Substitutions in a nanobody designed against Pseudomonas CheW

A glutamine on a strand near the N terminus of the Pseudomonas chemotaxis protein CheW marked one end of the site, where it formed hydrogen bonds with two consecutive residues of the starting nanobody. All structures and binding outcomes described here were computed predictions, not measurements.

Target sequence: MNMATLGHESTAHQYLTFILAGEHYAVDTLSVREILEYTRFTPVPRMPPTVRGATNLRGAVVPVIDLLARFSGERTTLGKRTCIVILDVPDEDRPQPLGVLVDAVSAVREISPHEIQPAPAFGSHLRSEFITGVVRLDDRFVTLLALDQVLDLETLGTSTTSDVGRTVRP

Starting nanobody: EVQLVESGGGVVQPGGSLRLSCVASRITDSILMMAWYRQTPGNQRDWLATILGDRKLNYADSVKGRFTVSRDNAKNTVYLQMNSLRPEDTALYYCRDLLEDYWGQGTLVTVSS

Predicted structure:
Amino acid sequence: MNMATLGHESTAHQYLTFILAGEHYAVDTLSVREILEYTRFTPVPRMPPTVRGATNLRGAVVPVIDLLARFSGERTTLGKRTCIVILDVPDEDRPQPLGVLVDAVSAVREISPHEIQPAPAFGSHLRSEFITGVVRLDDRFVTLLALDQVLDLETLGTSTTSDVGRTVRP
Amino acid sequence: EVQLVESGGGVVQPGGSLRLSCVASRITDSILMMAWYRQTPGNQRDWLATILGDRKLNYADSVKGRFTVSRDNAKNTVYLQMNSLRPEDTALYYCRDLLEDYWGQGTLVTVSS
């Protein structure tokens, strides 16, 4: 007999919410290592727009990914609220740190699994494999990201152009 | 405008303990997204711990097991409990508001015999 199943309600998770070009997104706080000032990255020339540069995190070189560029092809405009969120990304051997550049962090919110709705089929400019779900918080929709898909290293250099053709007609 | 005030620093012998406080001027928002740092003269600020909400606490390896973060929402305060202090823990200790990216003035901890 498993006493844990008597409650049957899933434990709510805490999410870090953040902003990219006016739209709200979230990741599970368990994936977050650290939040750095945006001045901590060094640009790397001749890289796809998605790879904005790298940062030195206690001796390790950590790539900094521009999420807006990944989603839309347009680089984030740096502002005073811009920051780097260091995330643990699943890997074959062990989690690898990656930085993501965001316009601003905004809150830590508790979200229960039953509040999460499927991504809408209509009108989404974000690929469905990047989305684990959508939740309404404070009269706005917040998109929950599938970090393993969004930060797949194999596709980061090509996501702005090659992935646009997913809807190629038969 | 958010203001952060650290306190509780002082002189302590190796193996001793101190509890630092970080009081935020606004009641709720600043203490949910905080980080602790320390700095020695001539060096960069070293990250110690990140607090996101009430369930995510992440520590640097150098202090894990010795330092513990807690908070008191009624007092709008975040604490850093430092145990088993070593001479290399001597530093100026800061808290940082991650939401608005503000820093406190720092509180000095000296660990010496």

Numbering runs sequentially along each chain and follows no antibody scheme. Target residues carry the label CheW, and all others belong to the nanobody. Each variant was made from and compared with the reference, the best design so far, which was initially the starting nanobody.

(1) M33->L, in CDR1, made predicted binding much weaker. The methionine had rested against CheW V105, A107 and V108, whereas the leucine variant could not be placed reliably. In this background, the branched side chain may have fitted that hydrophobic patch less readily than flexible methionine.

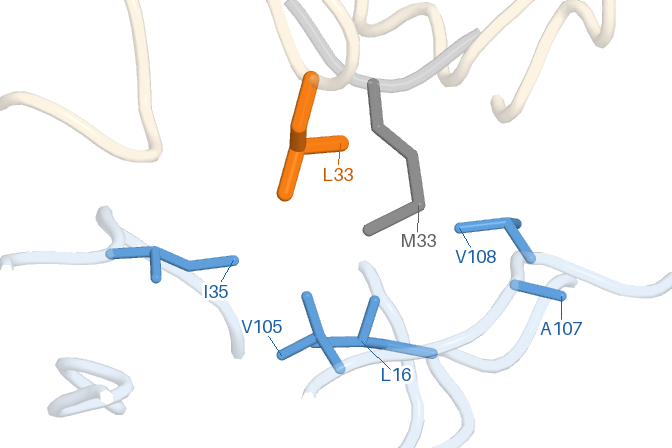
M33->L beside CheW V105, A107 and V108, with the old side chain gray, the new one orange and target residues blue. Throughout, dashed lines are the polar contacts of just the one model drawn; the text goes by what most predictions agree on, which may be fewer bonds.

(2) D29->L and S30->N in CDR1, with D101->V in CDR3, gave much weaker predicted binding. Neither CDR1 residue had made a steady contact, and D101 had lain near the like-charged CheW E37. Removing that repulsion might have been expected to help, so the contacts did not explain why no dependable complex emerged.

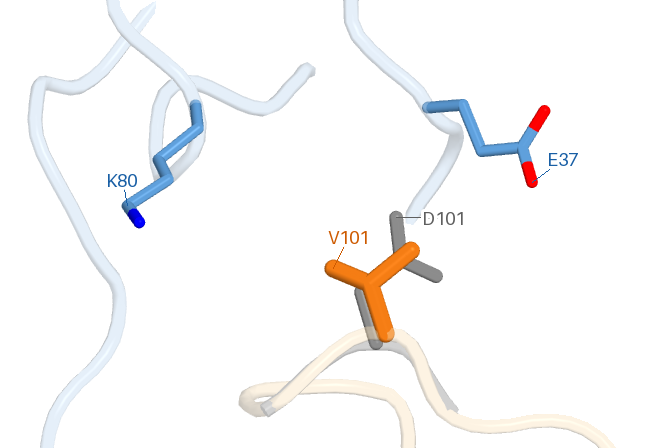
D101->V near CheW E37 and K80, with the variant overlaid on the reference pose.

(3) Predicted binding was much weaker with N58->L, in CDR2. The asparagine had hydrogen-bonded to the backbone of CheW R33. A leucine side chain cannot make that bond, which may explain why the nanobody's placement became uncertain.

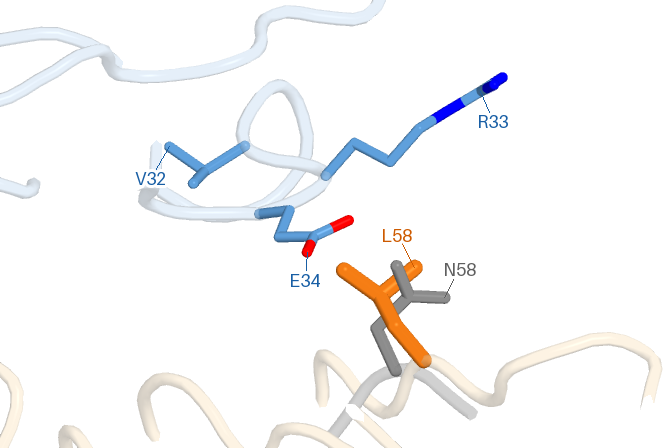
N58->L beside CheW V32, R33 and E34.

(4) Combining D29->L and L32->D in CDR1 with L99->V in CDR3 made predicted binding much stronger, and this variant became the reference. L99 had leaned on CheW S106, while V99 formed a backbone hydrogen bond to CheW R81, and M33 gained contact with CheW L16. Position 29 still had no steady partner, and position 32 still only grazed CheW V108. The smaller valine may have let CDR3 settle differently, but the three contributions could not be separated.

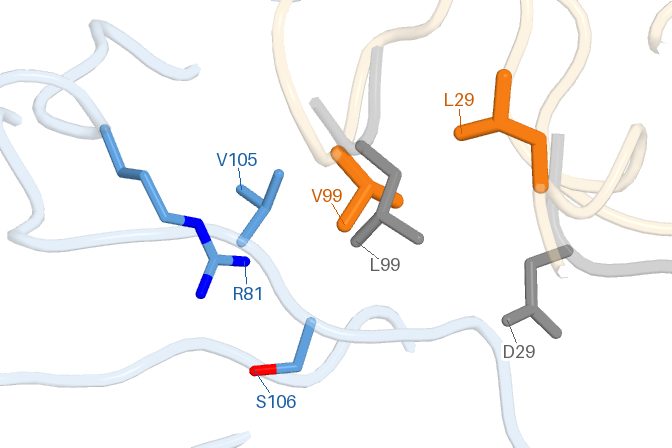
L99->V and D29->L, shown with CheW R81, V105 and S106.

(5) M33->L, repeated in this background, gave stronger predicted binding and was carried forward. Leucine kept the contacts with CheW L16, A107 and V108 but gave up CheW V105, and D54 recovered a hydrogen bond to CheW Q14. The contrast with variant 1 suggested that the best shape for this patch depended on the surrounding loops.

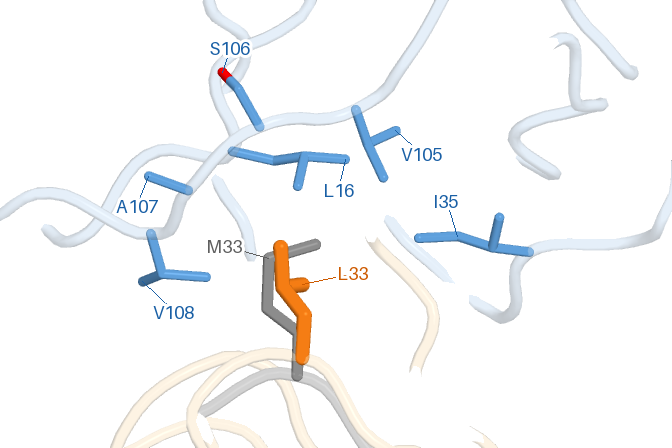
M33->L among CheW L16, V105, A107 and V108.

(6) D32->L, N58->H and V99->L together led to much weaker predicted binding, with no reliable arrangement of the two chains. In the reference, D32 had skimmed CheW V108, N58 had bonded to the backbone of CheW V32 and R33, and V99 had engaged CheW R81 and S106. Either the bulkier histidine or the reversal of two substitutions from variant 4 could have been responsible.

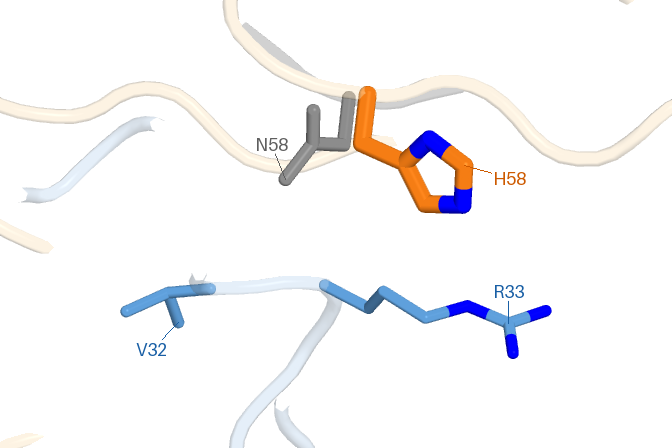
N58->H near CheW V32 and R33, superimposed on the reference pose.

(7) Much weaker predicted binding followed G53->L and R55->Y in CDR2, made with V99->S. G53 had brushed CheW Q14 and V108, R55 had formed a salt bridge with CheW E110, and V99 had met CheW R81 and S106. The variant's position was unresolved, but lost charge and crowding at the former glycine were plausible causes.

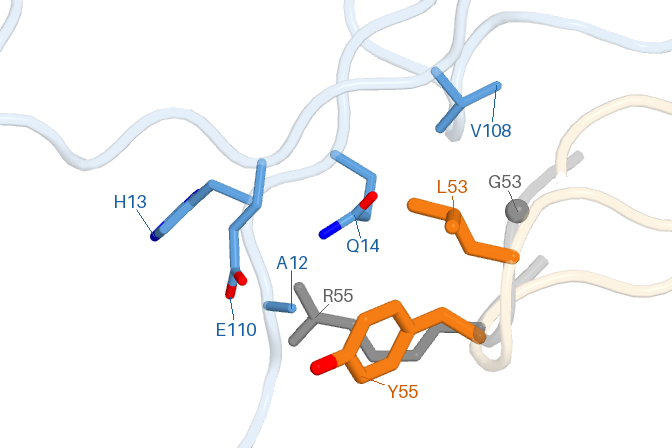
R55->Y and G53->L with CheW Q14, V108 and E110.

(8) With L33->M, D54->V and L98->I, one in each CDR, predicted binding was much weaker. Methionine reached CheW V105 again, and isoleucine lay against CheW I35 as leucine had. V54 kept the backbone hydrogen bond to CheW Q14 but replaced the side-chain bond with packing, and V99 lost its bond to CheW R81. These polar losses may have outweighed the added packing.

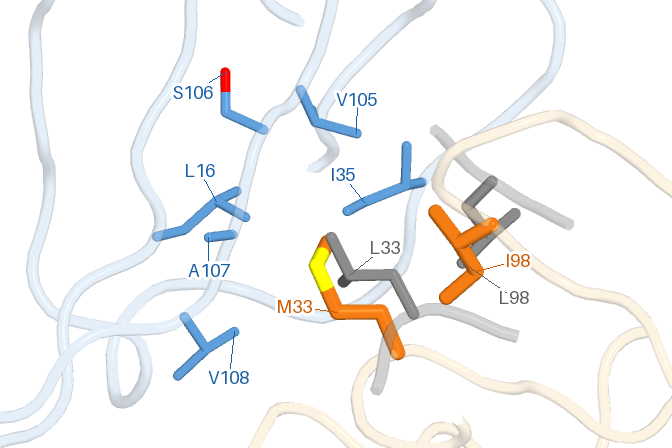
L33->M and L98->I with CheW L16, I35 and V105.

(9) N58->L, tried again on the current reference, gave weaker predicted binding. Leucine lay against CheW V32 and R33 without the asparagine's hydrogen bonds to their backbone. R96 and L98 also lost their contacts with CheW I35, and L52 left CheW T29. Together with variant 3, this suggested that the amide helped align the wider interface.

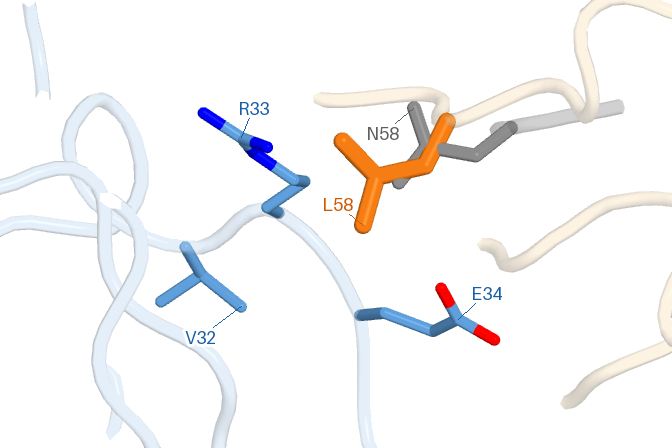
N58->L alongside CheW V32, R33 and E34.

(10) The CDR2 substitution L52->T left predicted binding weaker. Threonine retained the contacts with CheW T29 and V32, while D32 gained packing against CheW V108 and D54 against CheW Q14. The contacts offered no clear explanation, although the smaller, more polar side chain probably buried less hydrophobic surface.

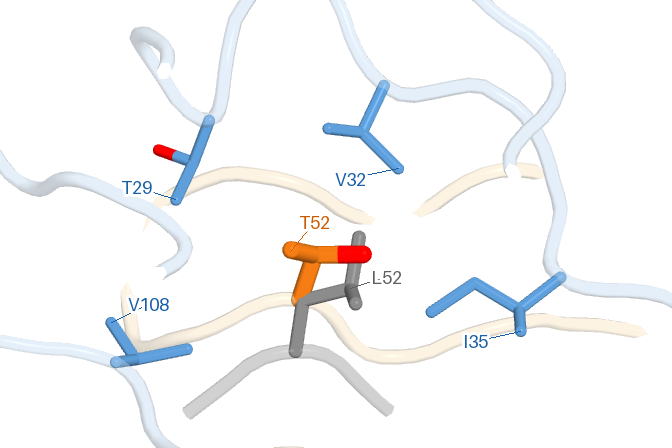
L52->T with CheW T29, V32 and V108.

(11) Predicted binding became weaker with V99->A. Alanine still touched CheW S106, but the backbone hydrogen bond to CheW R81 disappeared, as did the R96 bond to CheW I35 and the packing of N58 against CheW R33. Since leucine had also lacked the bond to CheW R81, the β-branched valine may have held the CDR3 backbone in a suitable conformation.

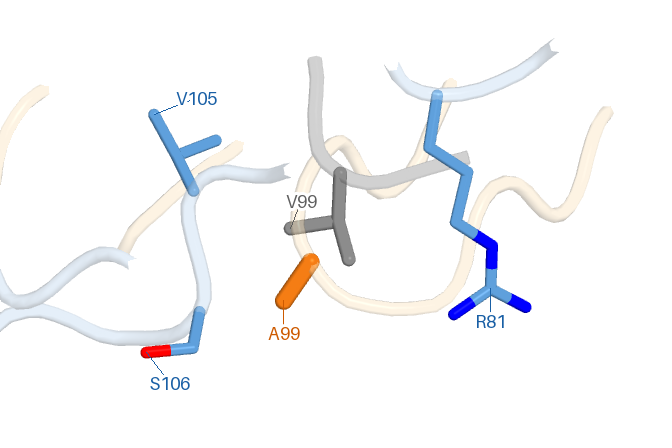
V99->A beside CheW R81, V105 and S106.

(12) L33->I, L52->I and L98->V produced much weaker predicted binding and no trustworthy placement. L33 had covered CheW L16, A107 and V108, L52 had met CheW T29 and V32, and L98 had rested on CheW I35. All three replacements were hydrophobic but β-branched, suggesting that shape mattered at one or more of these positions.

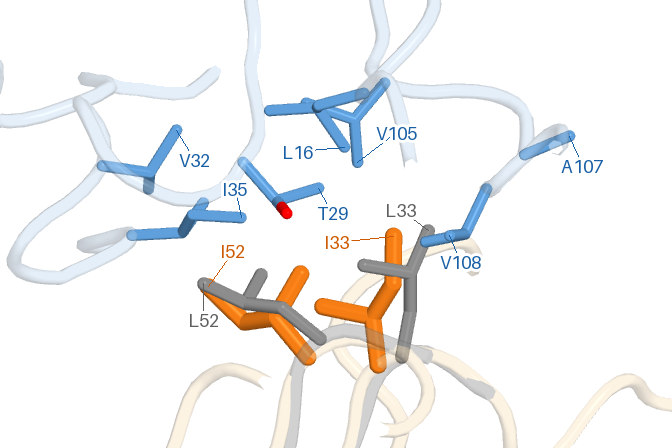
L33->I and L52->I with CheW L16, T29, V32 and V108.

(13) For L52->P, K56->S and L98->V, predicted binding was much weaker. The original side chains had spanned CheW T29, L30, V32 and I35, with K56 against the first two. The complex became too uncertain to interpret, though shorter side chains could have reduced packing and proline could have distorted CDR2.

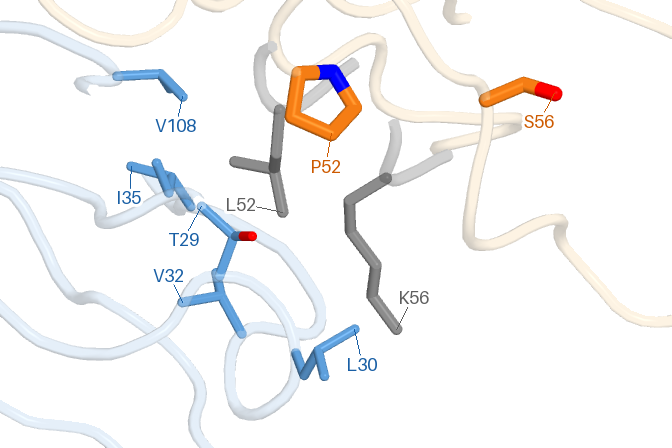
L52->P and K56->S near CheW T29, L30 and V32, overlaid on the reference pose.

(14) R55->L alone made predicted binding much weaker. Leucine preserved the backbone hydrogen bond and packing with CheW Q14, but the salt bridge to CheW E110 was lost, along with the D54 side-chain bond to CheW Q14. This pointed to the arginine's positive charge as an important contribution.

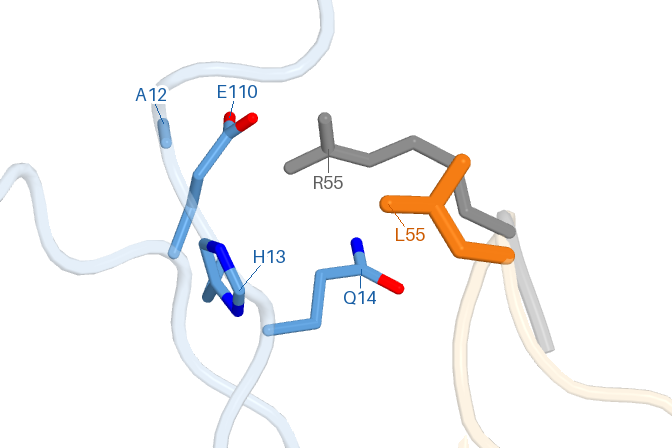
R55->L beside CheW Q14 and E110.

(15) D32->F resulted in much weaker predicted binding, and the nanobody had no well-defined position. The aspartate's marginal contact with CheW V108 did not account for so large an effect. A bulky hydrophobic residue may have suited this part of CDR1 poorly.

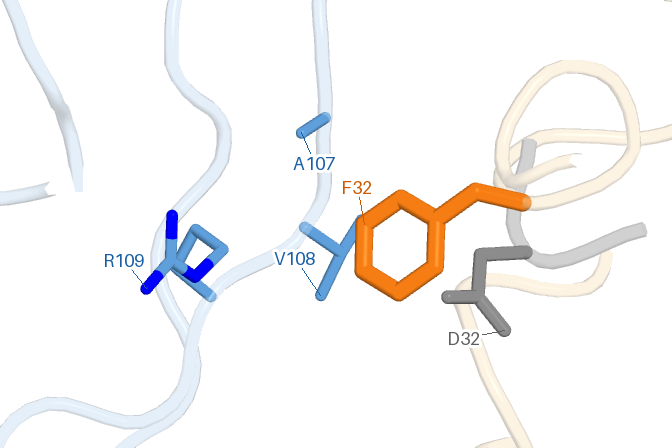
D32->F near CheW A107, V108 and R109, superimposed on the reference pose.

(16) Predicted binding was stronger with D54->P, which was kept in the reference. Proline lay against CheW Q14 in place of the aspartate's hydrogen bonds, and L52 gained a backbone hydrogen bond to that glutamine. The ring may have stiffened the CDR2 turn in a shape that compensated for the lost bonds.

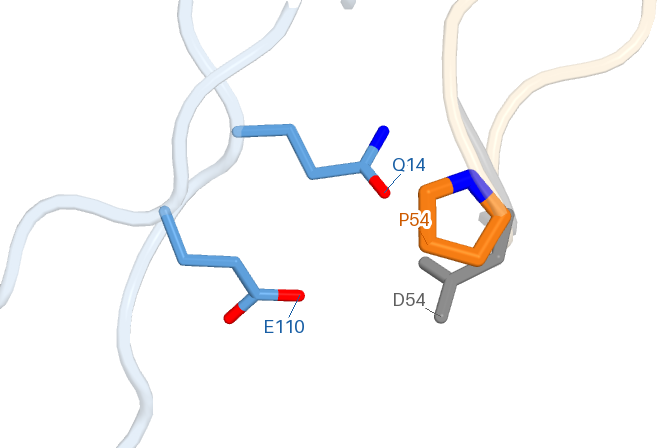
D54->P with CheW Q14 and E110.

(17) G53->S and R55->G, with Y102->L in CDR3, gave much weaker predicted binding and no credible complex. G53 had only grazed CheW Q14 and V108, as Y102 had CheW K80, whereas R55 had bonded to CheW A12, Q14 and E110. Loss of the arginine was a likely contributor, given variant 14.

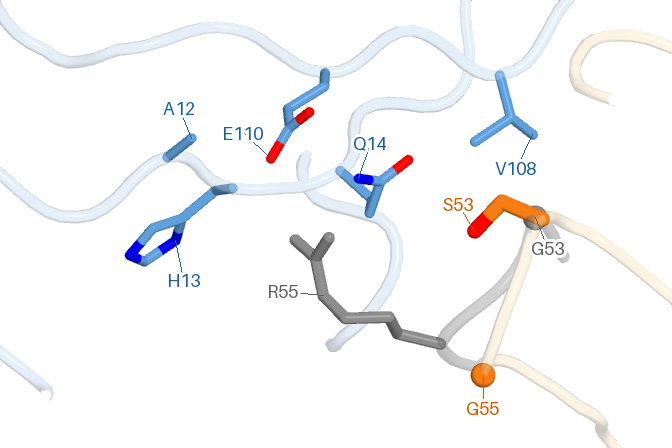
R55->G and G53->S with CheW A12, Q14, V108 and E110.

The best design was variant 16, which carried D29->L, L32->D, M33->L, D54->P and L99->V. Its interface was modelled with confidence, and its predicted binding was much stronger than that of the starting nanobody.

Final sequence: EVQLVESGGGVVQPGGSLRLSCVASRITLSIDLMAWYRQTPGNQRDWLATILGPRKLNYADSVKGRFTVSRDNAKNTVYLQMNSLRPEDTALYYCRDLVEDYWGQGTLVTVSS

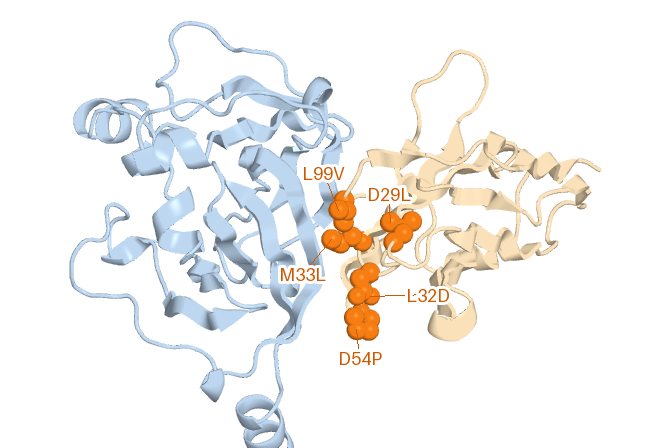
The final complex, with CheW pale blue, the nanobody pale orange and side chains that differ from the start as orange spheres.

Overall, the predictions favored polar anchors combined with closely fitted hydrophobic side chains. In CDR2, these were arginine at 55 opposite CheW E110, asparagine at 58 for the backbone of CheW V32 and R33, proline at 54 against CheW Q14, and leucine at 52 on CheW T29 and V32. Valine was preferred at 99, as was leucine at 33 once L29, D32 and V99 were present. The interface also included W47 on CheW E34 and R58, K56 on CheW T29 and L30, R96 and L98 at CheW I35, and W103 bonded to CheW E37, although none of these was varied alone. The predictions disfavored hydrophobic replacements for the anchors at 55 and 58, smaller side chains at 52 or 99, phenylalanine at 32, and exchanging several interface leucines for β-branched residues at once.